# Side-chain replacements in a minibinder against aminodeoxychorismate synthase component 2

The starting design was a 65-residue minibinder with three helices, modelled against bacterial aminodeoxychorismate synthase component 2. All structures and binding changes described here were computed, not measured.

Target sequence: MLLIIDNYDSFTYNLVEYLRVLGEEIEVVRNDAPVSSVEPGRYRGIVLSPGPSGPENSGITLDVIEKASGTPLLGVCLGMQAMVYAFGGRVARAARVMHGKVDRVRHSGDALFRGVPEEFDAVRYHSLAAMENSLPDCLEVTARASDGEIMAVRHRTRRAWGVQFHPESYLTEHGLTILGNFIGGCI

Starting binder sequence: MTERKRQTDEYYTKHLRELRELIEANPDDKEQARFYRLEYNFSFKLYLYAMAGNQEGLAKLMQER

In silico complex, binder last:
Amino acid sequence: MLLIIDNYDSFTYNLVEYLRVLGEEIEVVRNDAPVSSVEPGRYRGIVLSPGPSGPENSGITLDVIEKASGTPLLGVCLGMQAMVYAFGGRVARAARVMHGKVDRVRHSGDALFRGVPEEFDAVRYHSLAAMENSLPDCLEVTARASDGEIMAVRHRTRRAWGVQFHPESYLTEHGLTILGNFIGGCI
Amino acid sequence: MTERKRQTDEYYTKHLRELRELIEANPDDKEQARFYRLEYNFSFKLYLYAMAGNQEGLAKLMQER
């Protein structure tokens, strides 16, 4: 069973259906639920959804990241930004605000991208971005967009990954493969 | 069973309405409206297959891209 923390994103149920197709049972918890109701050890992994606002205003998402130190995490869009923020990085206005645009992404061969071409198209839908000059040492950049913007990170010692792009969007190539790599035990 | 379908219906109904509003709000940005129409059509198919319990249809739809 996977837990999804829903940051009130309209695309959350696309993400749910992708994960169900990959064979997972899904529990959805909104980010305004009590953090005491979340027991990370009950789940194979936790997915942090996209959402509006910034990571400092993401409800229990930050607390879940801290509480889930031994549970695999995947942060999507806002969820990645929340991971960056929780580990001491800065998230600020992106150089280019993206309102659902396809962009070329190049990855570095991380396990999350196993079986994915080195370059692929992905949907960007964000006004905030992780600031590279403040990226914490515990996070490694694993993908970038054509403008150099950080598109994926992984934690060096925890099973925690983040993607800025939307794997659940129609125009993102290989979204099912990327989500399958997370489920299949990306370490 | 019925509660899971009710949640799916509520989430997708809201999602499809928001995409429709985004299409209508961008009359002069044809590329942006086209993007939202593609997401709408995809999400609508996901909704129909999810409500029918058609896992094979969902998987095919996701793999056709």

Binder helix 1 lay against the target's S10, F11, Y13 and N14. Helix 2 ran from the target's H99 and G100, past the loop carrying S169, Y170 and L171, to N14 and E17. Helix 3 covered the target's Y18, V21 and L176, and the binder's last residue reached back to the Y170 loop.

Each trial was made from, and compared with, the best design so far, called the parent sequence.

## Trial 1: M62→K

In binder helix 3, M62 rested against the target's E17, Y18, V21 and L176. The prediction classed M62→K as strongly affinity-reducing. The variant could not be placed reliably on the target, so its contacts were unknown. Burying a charge in this largely nonpolar patch was probably too costly.

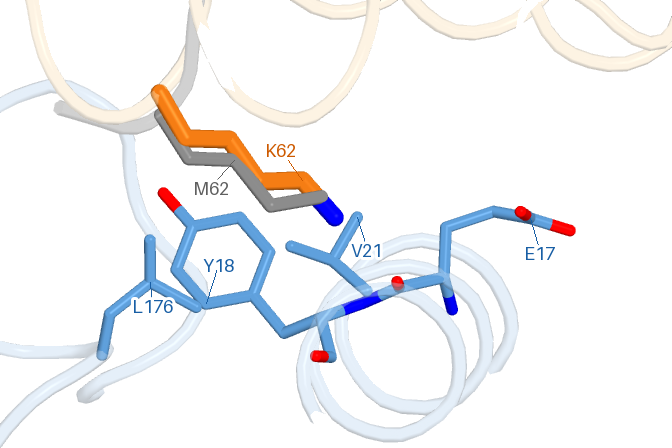
Binder replacement M62→K, with the old side chain in gray, the new one in orange and target residues E17, Y18, V21 and L176 in blue. Here and below, any dashes link polar atoms that lie close in one sampled model; a bond that most other predictions lack is treated as absent in the text.

## Trial 2: R65→W

The binder's terminal R65 hydrogen-bonded to the target's Y18 and to the backbone of S169, Y170 and T172, while lying against Y170. The R65→W variant was predicted to perform far worse than the parent sequence. Tryptophan touched target Y170, L171 and E173, but of the hydrogen bonds it kept only that to the Y170 backbone. Its ring apparently could not stand in for arginine's flexible reach and multiple donors.

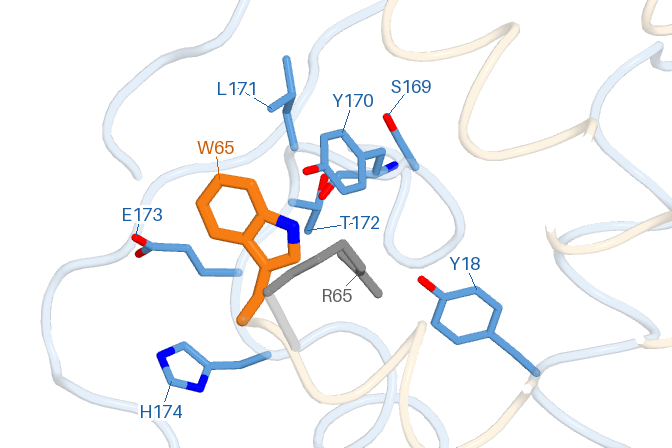
Binder replacement R65→W with target Y18 and the stretch from S169 to H174.

## Trial 3: L58→M

L58, in binder helix 3, leaned on the target's V21. In the model, the L58→M variant seemed to bind about as strongly as the parent sequence, and leucine stayed. Methionine kept the V21 contact and also reached target E17, which suggested that either nonpolar side chain served here.

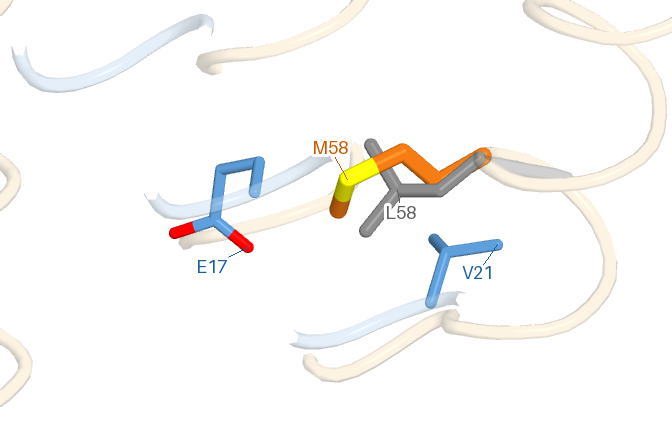
Binder replacement L58→M beside target E17 and V21.

## Trial 4: Q55→M

This trial examined Q55→M in binder helix 3, where glutamine only grazed the target's R20 and V21. Predicted binding was enhanced, and the variant became the parent sequence. Methionine settled against both residues, probably because its nonpolar chain suited valine and the hydrocarbon stem of arginine better than an amide did.

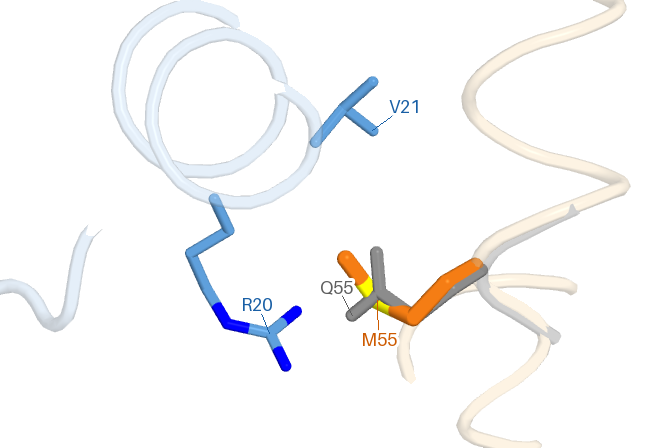
Binder replacement Q55→M beside target R20 and V21.

## Trial 5: A50→K

A50, in binder helix 2, sat against the target's E17. A50→K was computed to be affinity-reducing and was dropped. Lysine formed a salt bridge with E17, but it also came near the target's positive R20, and binder Y12 lost its packing against E17. Repulsion and disturbed packing may have outweighed the new ion pair.

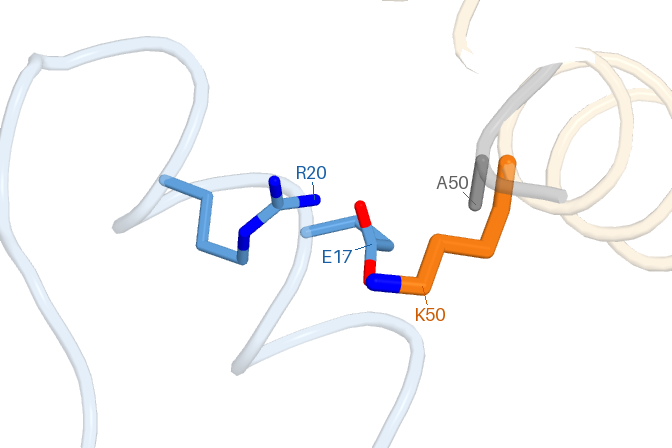
Binder replacement A50→K with target E17 and R20.

## Trial 6: L38→A, L46→F and R65→E

In the current parent sequence, L38 and L46 of helix 2 contacted the target's Y170 and N14, respectively, while R65 now only brushed the region around target T172. The variant combining L38→A, L46→F and R65→E performed far worse in the prediction and was discarded.

No trustworthy bound arrangement emerged. Lost packing at position 38, crowding at 46 and a negative charge near target E173 were all possible causes, but they could not be separated.

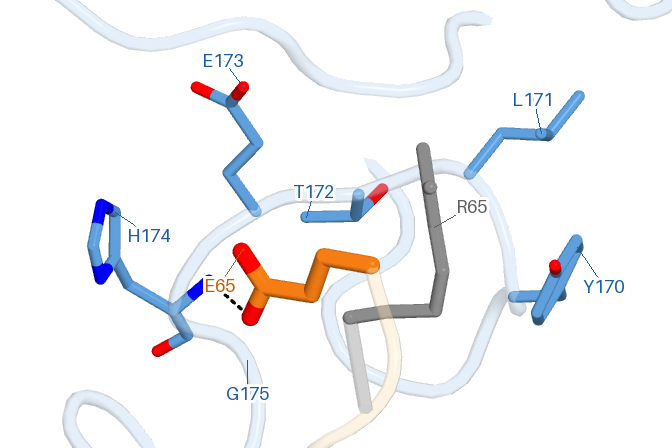
Binder replacement R65→E with target residues Y170 through G175.

## Trial 7: M62→I

Binder M62 still lay among the target's E17, Y18, V21 and L176. The M62→I variant appeared in the model to bind more strongly than the parent sequence, and it was carried forward with M55.

Isoleucine kept the contacts with Y18, V21 and L176 but left E17. Binder A59 took over from L58 against target V21, and binder R65 regained a hydrogen bond to the T172 backbone. Together with the lysine result, this suggested a nonpolar site where a compact, branched side chain let the helix seat better.

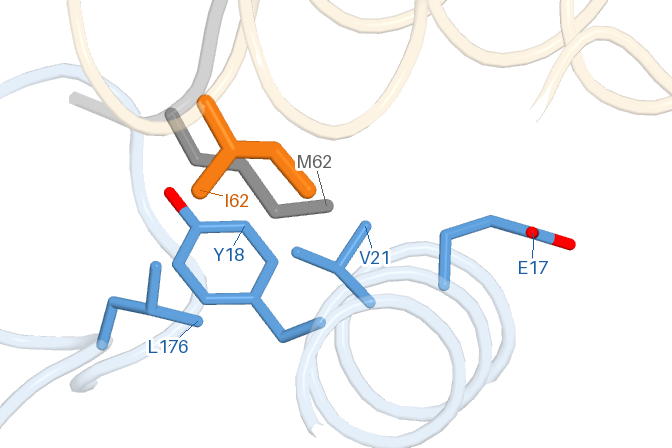
Binder replacement M62→I among target E17, Y18, V21 and L176.

## Trial 8: Y36→Q, L38→F and F42→L

Here Y36→Q, L38→F and F42→L were examined together in binder helix 2. Y36 had skimmed the target's H99 and Y125, L38 had covered Y170 and L171, and F42 had rested on Y18 and Y170. Predicted binding was greatly diminished, so the parent sequence stood.

Q36 made only faint contact with H99, F38 kept only L171, and L42 kept only Y170. Binder Y12 and S43 lost hydrogen bonds to target N14, and E39 came away from F11, although binder E10 gained a salt bridge with target R30. Poorer packing around the target's tyrosines may have contributed, but no single replacement could be blamed.

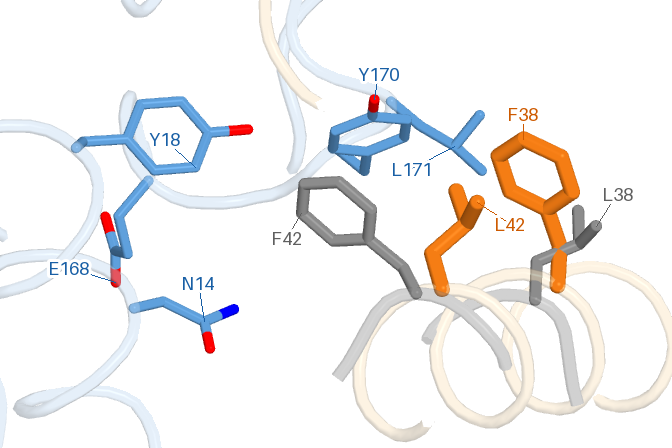
Binder replacements F42→L and L38→F with target N14, Y18, E168, Y170 and L171.

## Trial 9: Q7→I, L61→V and Q63→E

Q7, in binder helix 1, hydrogen-bonded to the target's Y13. In helix 3, L61 had no lasting target contact and Q63 scarcely reached L176. The combination of Q7→I, L61→V and Q63→E was predicted to be affinity-neutral and was not kept.

I7 lay against Y13, E63 met L176, V61 stayed out of the interface, and binder R65 gained a hydrogen bond to target Y18. The bond made by Q7 therefore looked dispensable, unless the gains masked its loss.

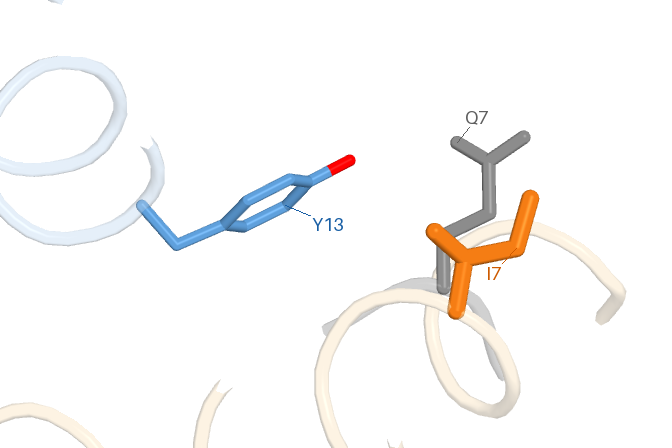
Binder replacement Q7→I beside target Y13.

## Trial 10: E31→D, L38→F and L46→K

Along binder helix 2, E31 had no regular partner on the target, L38 touched Y170 and L171, and L46 touched N14. The variant carrying E31→D, L38→F and L46→K was computed to perform far worse than the parent sequence.

D31 reached target K101, F38 kept leucine's partners, and K46 formed a hydrogen bond with N14 and a salt bridge with E17. Other gains included a salt bridge from binder D29 to K101, but in helix 1, Q7 lost its bond to target Y13 and Y11 lost its hold on D6. The new polar contacts perhaps did not repay those losses and the cost of stripping water from charged groups.

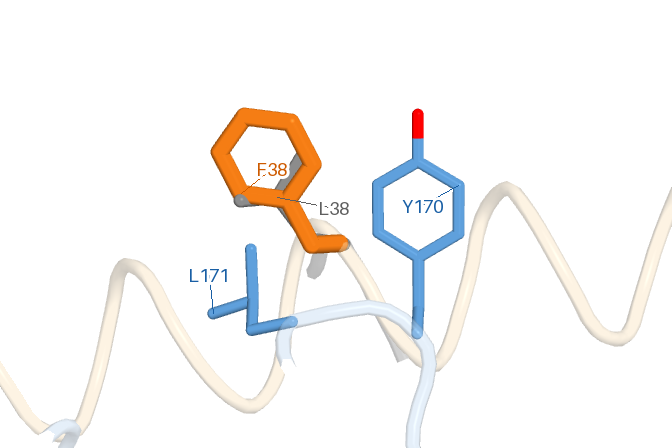
Binder replacement L38→F beside target Y170 and L171.

## Trial 11: F42→H

Binder F42, which bridged the target's Y18 and Y170, was now replaced alone. The F42→H variant seemed, by prediction, to bind less strongly than the parent sequence. Histidine stayed against Y170 but exchanged packing on Y18 for a hydrogen bond. The tyrosines apparently favored a larger nonpolar ring over a polar partner.

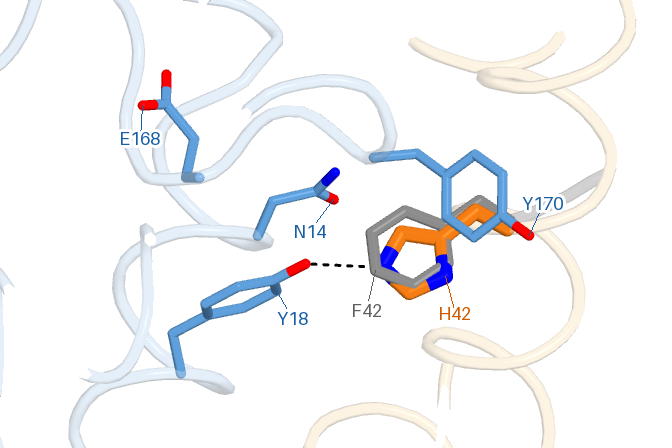
Binder replacement F42→H with target N14, Y18, E168 and Y170.

## Trial 12: R4→Q, F42→Y and L58→F

This trial examined R4→Q, F42→Y and L58→F. Binder R4 had stood near the like-charged target R20, F42 against Y18 and Y170, and L58 against E17. Modelled binding was sharply diminished, and none of the replacements was retained.

Q4 hardly met R20, Y42 kept its packing and added a hydrogen bond to Y18, and F58 touched E17 and V21. However, binder Y12 lost its bonds to the backbone of target Y13 and N14, and S43 lost its bond to N14. Added bulk at position 42 or 58 may have shifted the binder, though neither was tested alone.

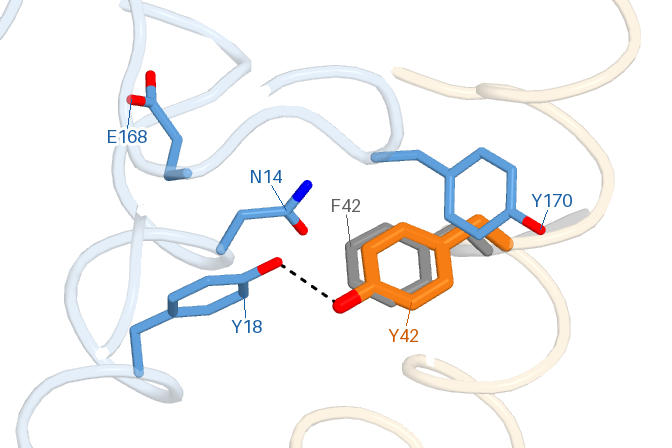
Binder replacement F42→Y with target N14, Y18, E168 and Y170.

## Trial 13: T8→F

T8, in binder helix 1, lay against the target's Y13. The prediction classed T8→F as affinity-reducing, and threonine remained. Phenylalanine still touched Y13, and binder E10 gained a salt bridge with target R30, but binder H15 and Q32 lost their bonds to the backbone of S10 and H99, respectively. The larger ring probably nudged the binder out of position.

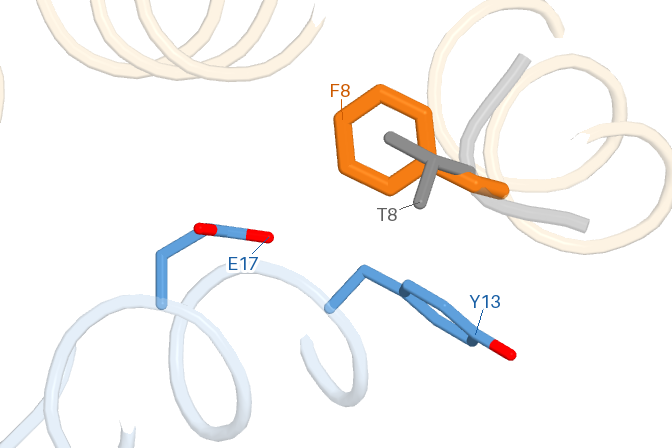
Binder replacement T8→F near target Y13 and E17.

## Trial 14: Q7→K, A50→S and G57→A

Binder Q7 hydrogen-bonded to the target's Y13, A50 touched E17, and G57 in helix 3 made no persistent target contact. The variant with Q7→K, A50→S and G57→A was predicted to perform better than the parent sequence and took its place.

S50 hydrogen-bonded to target E17 and R20, K7 only grazed Y13 and V28, and A57 remained off the interface. Binder R4 also came to rest against R20. A small, neutral hydroxyl plausibly suited the oppositely charged E17 and R20 where lysine had not, and alanine may have steadied helix 3, but the credit could not be divided.

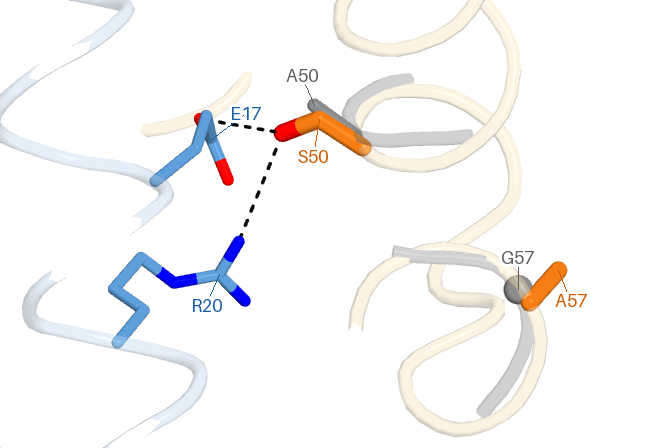
Binder replacements A50→S and G57→A with target E17 and R20.

## Trial 15: D29→R

D29, in the loop between binder helices 1 and 2, had no stable contact with the target. In the model, the D29→R variant seemed to bind about as strongly as the parent sequence, and it was not adopted. Arginine found no lasting partner either, which probably explained why reversing the charge mattered so little.

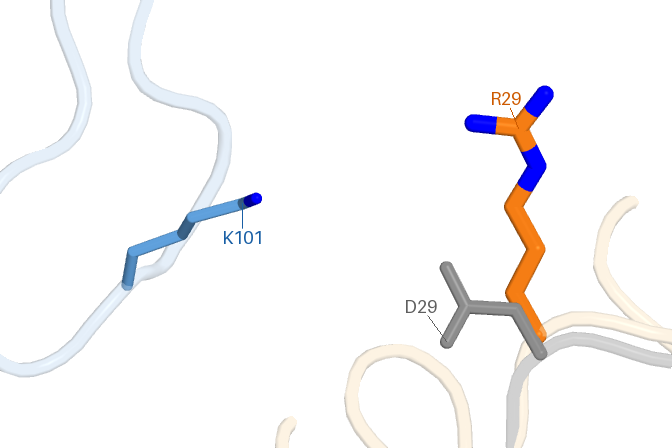
Binder replacement D29→R with target K101.

## The resulting design

The best design came from trial 14 and carried Q7→K, A50→S, Q55→M, G57→A and M62→I. It was predicted to bind far better than the starting design, with a confidently modelled interface.

Final binder sequence: MTERKRKTDEYYTKHLRELRELIEANPDDKEQARFYRLEYNFSFKLYLYSMAGNMEALAKLIQER

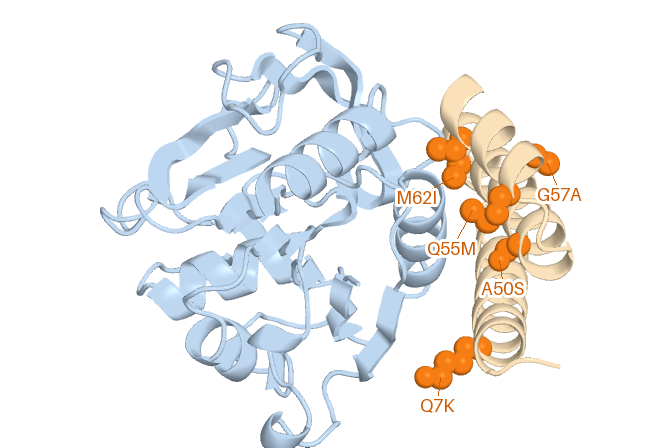
The whole final complex, with the target in pale blue, the binder in pale orange and the side chains that differ from the start as orange spheres.

## What the predictions favored

Over the target's Y18, V21 and L176, the predictions favored nonpolar binder side chains: isoleucine at 62, methionine at 55, and leucine or methionine at 58. Against target Y18 and Y170, phenylalanine at 42 fared best. Binder F35, L38, E39 and R65 held the Y170 loop through packing and hydrogen bonds, while Y11, Y12, H15 and S43 bonded to target D6, R30, S10 and N14, although most of these residues were never replaced. Beside target E17 and R20, a small polar residue at 50 looked suitable, with the caveat that serine was tested only in combination.

The predictions disfavored lysine at binder positions 62 and 50, a large ring at 8 or 65, and histidine at 42. New salt bridges were no guarantee of improvement, and they accompanied weaker predicted binding where existing packing or helix 1 hydrogen bonds were lost.